Student: The target is a DUF3253 domain-containing protein from Hyphomicrobiales: MTSNQSHDPAALRAAILDLLAQKPEGKSISPTEAARSIAGPDEQQWSRLMKPLRAVAIEMAKAGELQILRKNKPANPSDFRGVYRLALPPNDANGSGAS

The starting design is a 66-residue minibinder: PSLVDRLVDLYRERNPGASRERVEAFRRFADYFMAPFEGEFMPEEELREDFEQLAEFFEDYMRSLQ

Co-folded model of the target and the binder:
């Protein structure tokens, strides 16, 4: 098959997990941070990742691999819009956000 | 007006001295988050909350370019 490049969903997923693993426990990343880390500092290059990154983040959140945060609170991955951040899920549910 | 237009209006209100170039950079930045929702209605309270977070991301991004 073709080589793994740019906005391949599996590569994006791996990069998100690598970035989150580098953060202190409980810290989040912005999708812009993730895109720049993958594609470098050129806005024309990293901005192309914003749409596929969002799609991958939604699938990861539905699978329990990360949380999508809005205003530092978990958002519904099936029903959110606008500005968001990504974080590793907590080890234990706090009573509302468990998937 | 579009969600991006409304966000740019808020940016100009917050930053009345901003150059045309800086305002256009903010517009591109906002569009990266709002493009999937083009045409949707967003209440003013929700828009202002998104604006605050977006402005923070934009300032952090612009600082990283220096």
């Amino acid at each position: 098959m073709t080589s793994n490049q740019s906005h391949d969903p599996a590569a994006l997923r791996a990069a998100i997990l690598d970035l989150l693993a580098q953060k202190p426990e409980g810290k989040s990343i912005s999708p812009t941070e993730a895109a720049r880390s993958i594609a470098g500092p050129d806005e024309q290059q990293w901005s192309r990742l914003m749409k596929p990154l969002r799609a991958v983040a939604i699938e990861m959140a539905k699978a329990g691999e990360l949380q999508i945060l809005r205003k530092n609170k978990p958002a519904n991955p099936s029903d959110f819009r606008g500005v968001y951040r990504l974080a590793l899920p907590p080890n234990d549910a706090n009573g509302s956000g468990a998937s | 007006p579009s969600l991006v237009d409304r966000l740019v209006d808020l940016y100009r209100e917050r930053n009345p001295g901003a150059s045309r170039e800086r305002v256009e950079a903010f517009r591109r930045f906002a569009d990266y988050f709002m493009a999937p929702f083009e045409g949707e209605f967003m209440p003013e309270e929700e828009l202002r909350e998104d604006f605050e977070q977006l402005a923070e991301f934009f300032e952090d991004y612009m600082r990283s370019l220096q």

What does the site look like?

Tutor: The target offers a nonpolar patch, including Pro31, Trp46, Met50 and Val83, among charged residues such as Arg36, Glu43, Arg70, Lys71, Arg81 and Arg85. The binder meets it with helices 2 and 3 and their connecting loop. Every structure and effect on binding here is computed rather than measured.

Student: With the starting design as the baseline, is p.Leu65Asp favourable?

Tutor: It is predicted to be neutral, so leucine stays. Binder Leu65, in helix 3, only grazes target Arg36, and aspartate only grazes target Pro41, so little seems to be at stake.

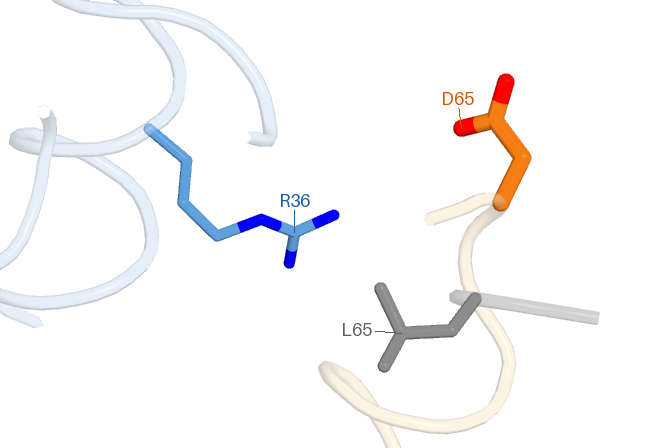
The p.Leu65Asp edit near target Arg36, with the old side chain gray, the new one orange and target residues blue. Throughout, dashed lines are the polar contacts of just the one model drawn; some don't hold up in repeat predictions, and the text doesn't count them.

Student: How does p.Tyr32Ile with p.Tyr61Ser compare?

Tutor: Predicted binding is worse, and both are dropped. In helix 2, binder Ile32 still meets target Trp46, Ser47 and Met50 but loses tyrosine's hydrogen bond to target Glu43. In helix 3, the small Ser61 scarcely reaches target Arg36 and Trp46, where tyrosine rests. Either loss could matter.

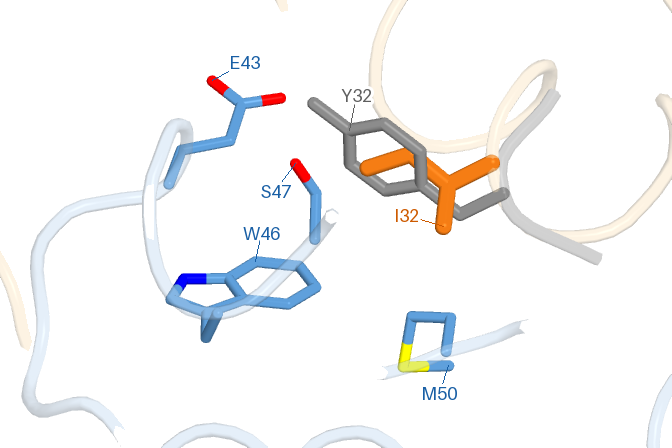
The p.Tyr32Ile edit with target Glu43, Trp46, Ser47 and Met50.

Student: Would p.Phe37Glu with p.Ser64Arg make any difference?

Tutor: Yes, modelled binding is weaker, so neither is kept. The binder's loop loses the contact between its Phe37 and target Arg81. In helix 3, Arg64 replaces a hydrogen bond to target Arg36 with a nearby like charge, which may repel it.

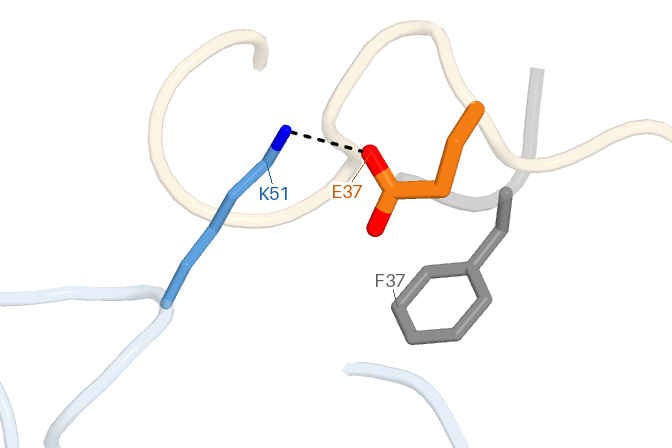
The p.Phe37Glu edit near target Lys51, with the old binder laid onto the new pose.

Student: Would binding get stronger with p.Tyr61Glu?

Tutor: No, it is expected to stay about the same, and the baseline stands. Glutamate lies against target Arg36 and Trp46 as tyrosine does, suggesting that this position can manage without a ring.

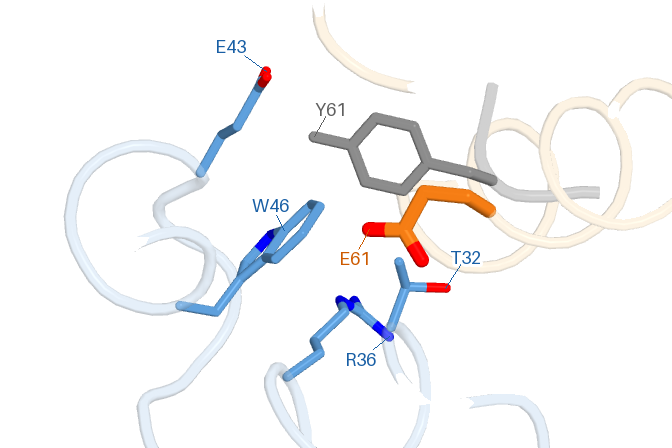
The p.Tyr61Glu edit with target Thr32, Arg36, Glu43 and Trp46.

Student: Does p.Phe37Glu alone compromise binding?

Tutor: Yes, in the prediction it does, so phenylalanine stays. Glutamate gives up target Arg81 and merely brushes target Arg54, while binder Gln53 leaves target Val83. An aromatic face can lie against arginine, and an opposite charge is apparently no substitute here.

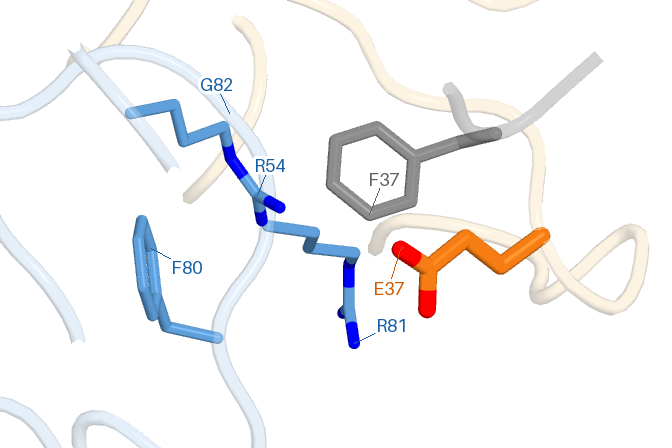
The p.Phe37Glu edit with target Arg54, Phe80, Arg81 and Gly82.

Student: Does the p.Met34Val variant bind more tightly?

Tutor: No, about as tightly by prediction, and it is not adopted. Binder Met34, in helix 2, touches target Gly82, whereas the shorter valine makes no lasting contact. That touch seems dispensable.

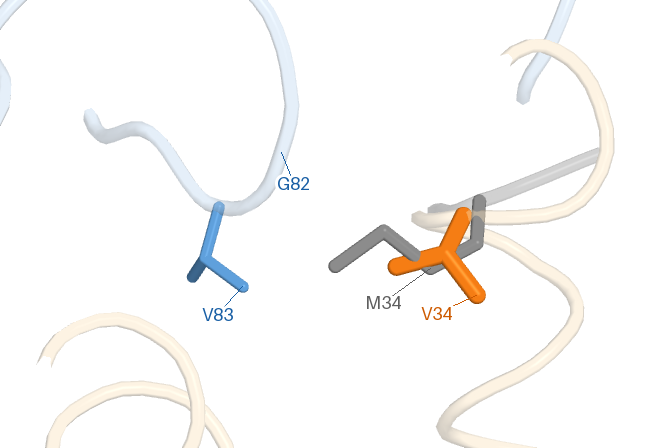
The p.Met34Val edit with target Gly82 and Val83.

Student: Is p.Phe37Gly with p.Tyr61Lys favourable?

Tutor: No, the pair is computed to be unfavourable and is dropped. Binder Gly37 loses target Arg81, though binder Glu38 now meets it. Binder Lys61 keeps target Trp46, leaves target Arg36 and forms a salt bridge with target Glu43, while binder Arg28 loses its own. Losing the loop's ring is a plausible cause, but this variant cannot separate the edits.

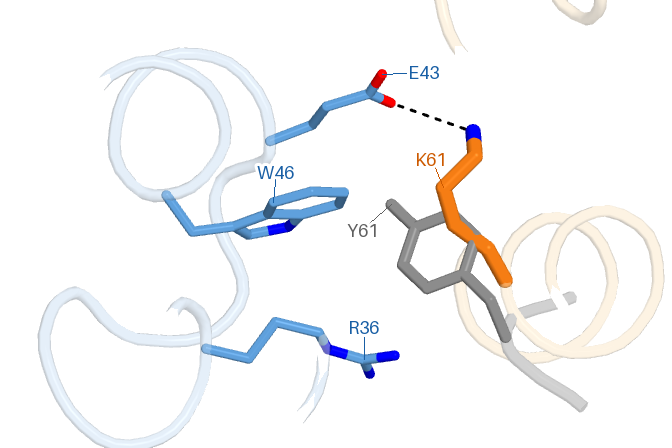
The p.Tyr61Lys edit with target Arg36, Glu43 and Trp46.

Student: Following p.Glu40Gln and p.Glu49Pro, how does the binder compare?

Tutor: It is predicted to bind better and becomes the baseline. In the binder's loop, Gln40 trades a salt bridge with target Arg81 for a hydrogen bond. In helix 3, Pro49 still touches target Lys71 but loses the salt bridge. These contacts do not explain the gain, and neither edit can be credited alone.

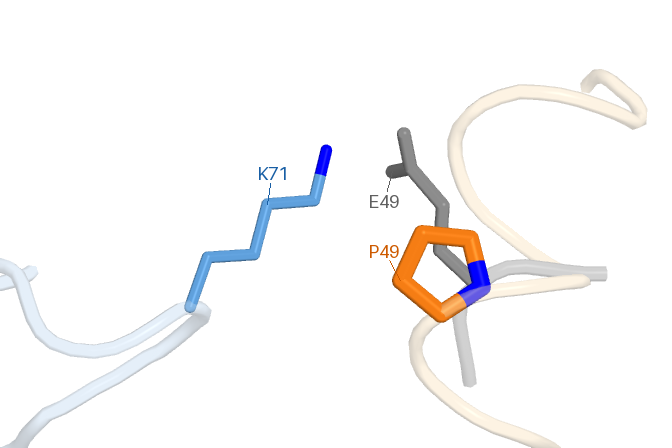
The p.Glu49Pro edit with target Lys71.

Student: Would p.Phe29Met leave it binding any differently?

Tutor: Yes, more strongly in the prediction, so it joins the baseline. In helix 2, methionine keeps phenylalanine's contact with target Thr32 but releases target Trp46. Binder Phe57 gains target Pro31, while binder Leu54 loses target Val83. A flexible side chain may let the helices settle better.

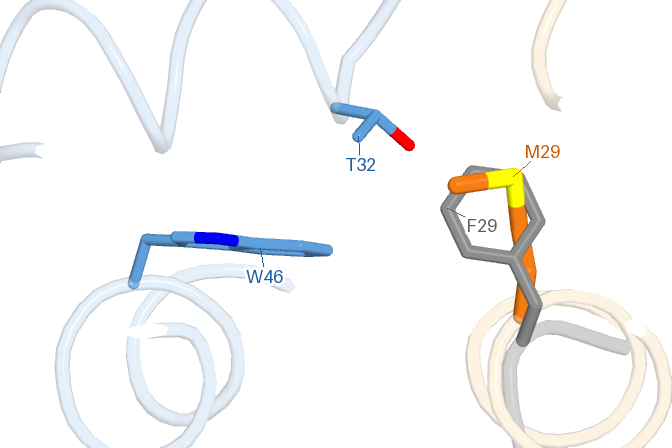
The p.Phe29Met edit with target Thr32 and Trp46.

Student: If the binder carried p.Phe57Ile, would binding strengthen?

Tutor: No, it is predicted to weaken greatly, and the edit is rejected. Binder Phe57, in helix 3, nestles against target Ser30, Pro31, Val83, Tyr84 and Arg85. Isoleucine holds none of them steadily, and the binder sits differently. Its short, branched shape may fit poorly.

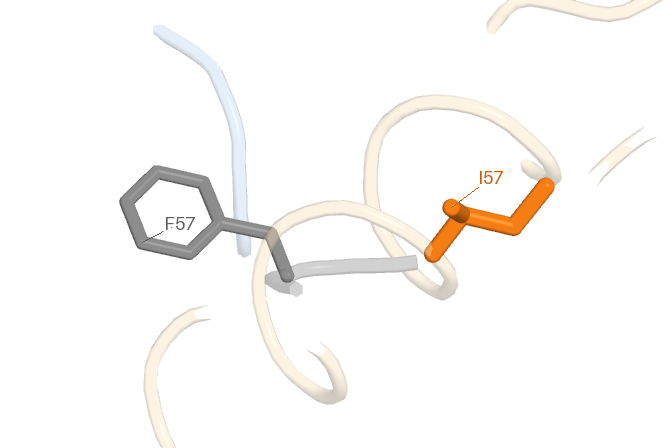
The p.Phe57Ile edit, with the old binder laid onto the new pose.

Student: Does p.Met29Phe with p.Phe57Asp compromise binding?

Tutor: No, predicted binding roughly matches the baseline, which stays. Binder Phe29 regains target Trp46, and binder Asp57 exchanges the ring's broad contact for a salt bridge with target Arg85. That bridge may compensate in a way isoleucine cannot, although the accompanying edit clouds the comparison.

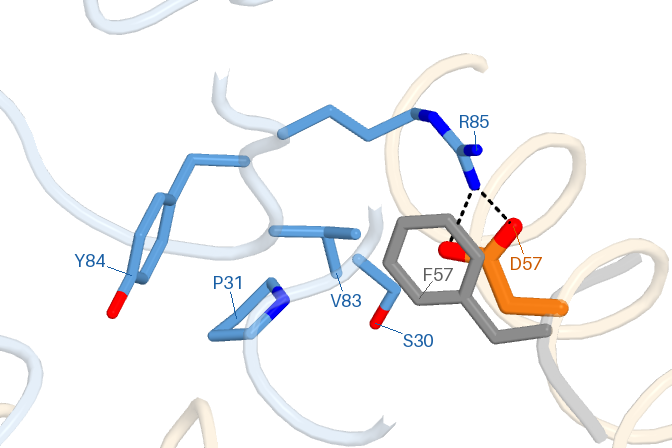
The p.Phe57Asp edit with target Ser30, Pro31, Val83, Tyr84 and Arg85.

Student: Does the p.Phe51Ser variant bind more tightly?

Tutor: No, less tightly as modelled, so it is dropped. Neither side chain at this helix 3 position steadily touches the target, yet binder Ser64 loses its hydrogen bond to target Arg36. Phenylalanine may support the binder's own fold.

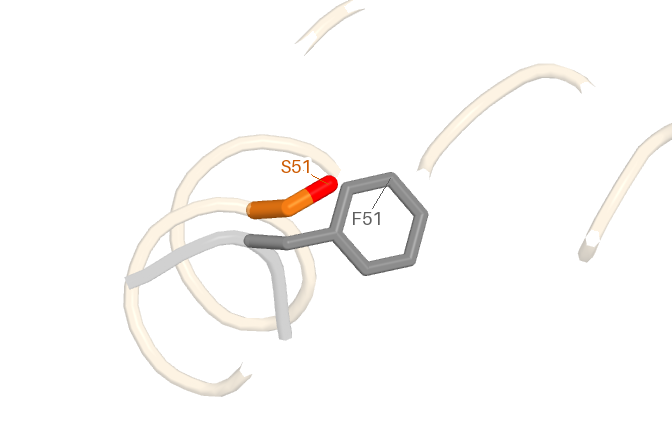
The p.Phe51Ser edit, with no target residue close enough to draw.

Student: Is p.Phe37Val a favourable change?

Tutor: No, it is predicted to be strongly unfavourable and is discarded. Valine loses target Arg81, the binder shifts, and its Tyr32 parts from target Glu43 and Trp46. Being nonpolar is apparently not enough at this loop position.

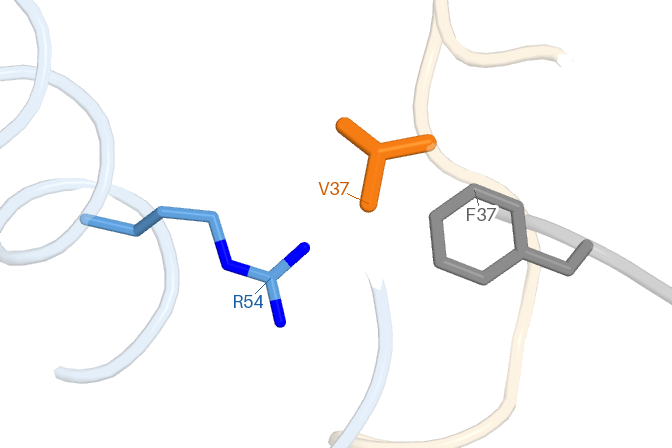
The p.Phe37Val edit near target Arg54, with the old binder laid onto the new pose.

Student: How does p.Tyr32Asn with p.Gln53Asp compare?

Tutor: Computed binding is far worse, and neither is kept. In the baseline, binder Tyr32 engages target Glu43, Trp46, Ser47 and Met50, while Gln53 in helix 3 meets target Val83 and Arg85. The variant cannot be placed reliably, so its contacts are unknown and the blame cannot be divided.

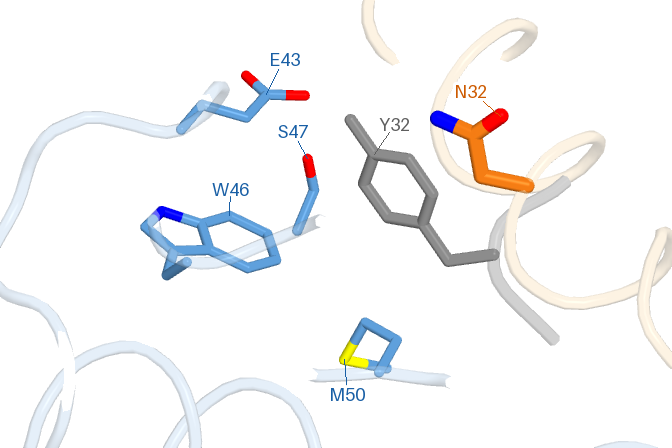
The p.Tyr32Asn edit with target Glu43, Trp46, Ser47 and Met50, the variant laid onto the earlier pose.

Student: Would p.Phe37His change binding?

Tutor: Yes, it is expected to be much weaker, so the baseline holds. Histidine loses target Arg81 and just skims target Glu33, with the binder docked differently. A smaller, more polar ring seems unable to stand in for phenylalanine.

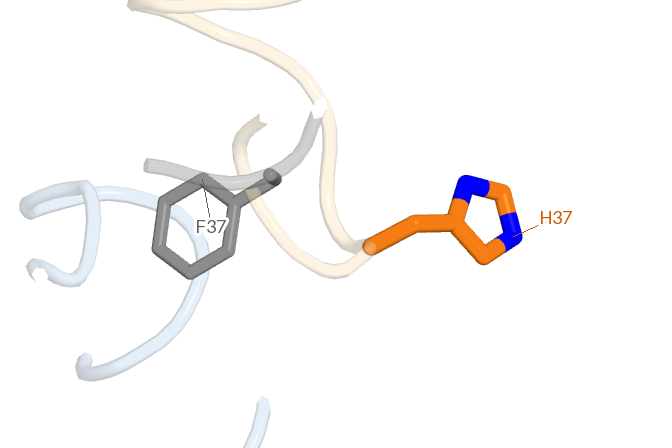
The p.Phe37His edit, with the old binder laid onto the new pose.

Student: Would binding get stronger with p.Pro49Glu?

Tutor: Yes, predicted binding strengthens, and this reversion becomes the baseline. Glutamate restores the salt bridge to target Lys71, which proline only touches, and generally suits a helix better; either may help. Target Arg36 also swaps its hydrogen bond with binder Ser64 for a salt bridge with binder Asp60, though that aspartate nears the like-charged target Glu33.

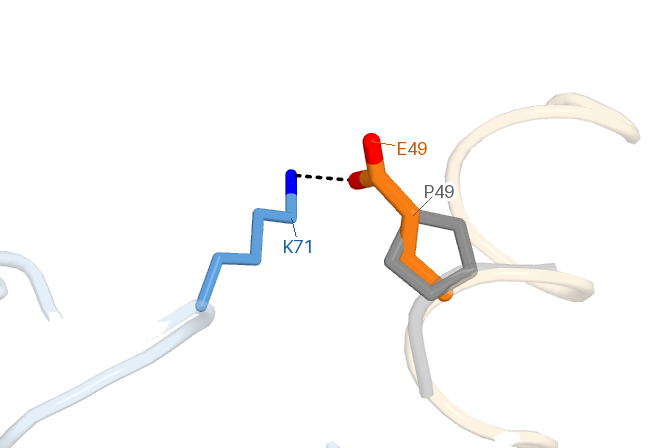
The p.Pro49Glu edit with target Lys71.

Student: Does p.Ala25Gly compromise binding?

Tutor: No, it is modelled as about equal, and alanine stays. Neither residue at this helix 2 position makes lasting target contact. Binder Glu49 loses its salt bridge to target Lys71, hinting that the bridge alone is not decisive.

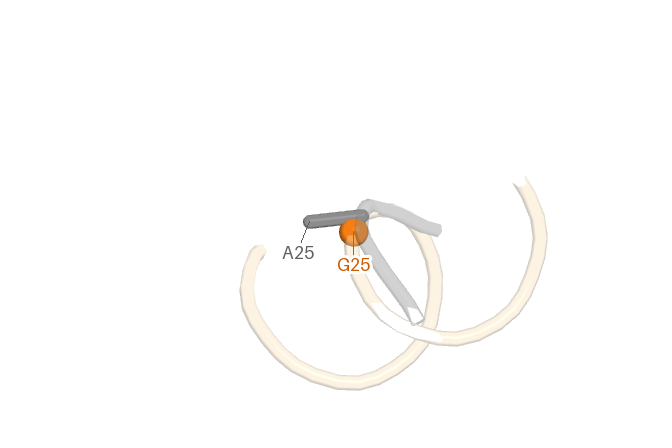
The p.Ala25Gly edit, with no target residue close enough to draw.

Student: Which design comes out best overall?

Tutor: The one carrying p.Phe29Met and p.Glu40Gln, predicted to bind far better than the start, with a confidently modelled interface: PSLVDRLVDLYRERNPGASRERVEAFRRMADYFMAPFEGQFMPEEELREDFEQLAEFFEDYMRSLQ

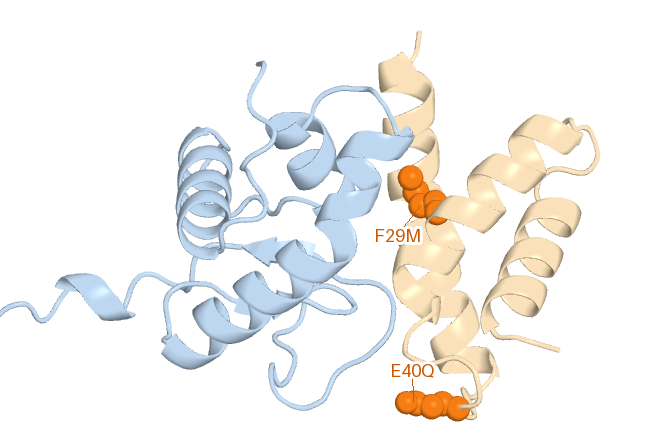
The whole final complex, with the target pale blue, the binder pale orange and side chains that differ from the start as orange spheres.

Student: What does this target want from a binder?

Tutor: The predictions favour phenylalanine at binder position 37, against target Arg81, since glutamate, valine and histidine each fare worse alone. They also favour flexible Met29 beside target Thr32, and Glu49 over proline beside target Lys71. Binder Tyr32 appears to supply both a ring for the nonpolar patch and a hydroxyl for target Glu43, while binder Gln40 hydrogen-bonds to target Arg81, though neither is tested alone. Binder position 57 suits a broad ring, or perhaps an aspartate paired with target Arg85.

Around these, binder Phe33 covers the nonpolar patch, and binder Glu46 and Asp50 pair with target arginines, all untested by edits. Binder positions 25, 34, 61 and 65 tolerate the single edits tried. The predictions argue against replacing the binder's Phe37, putting isoleucine at 57, shrinking Tyr32 and Gln53 together, or turning Phe51 into serine merely because it does not touch the target.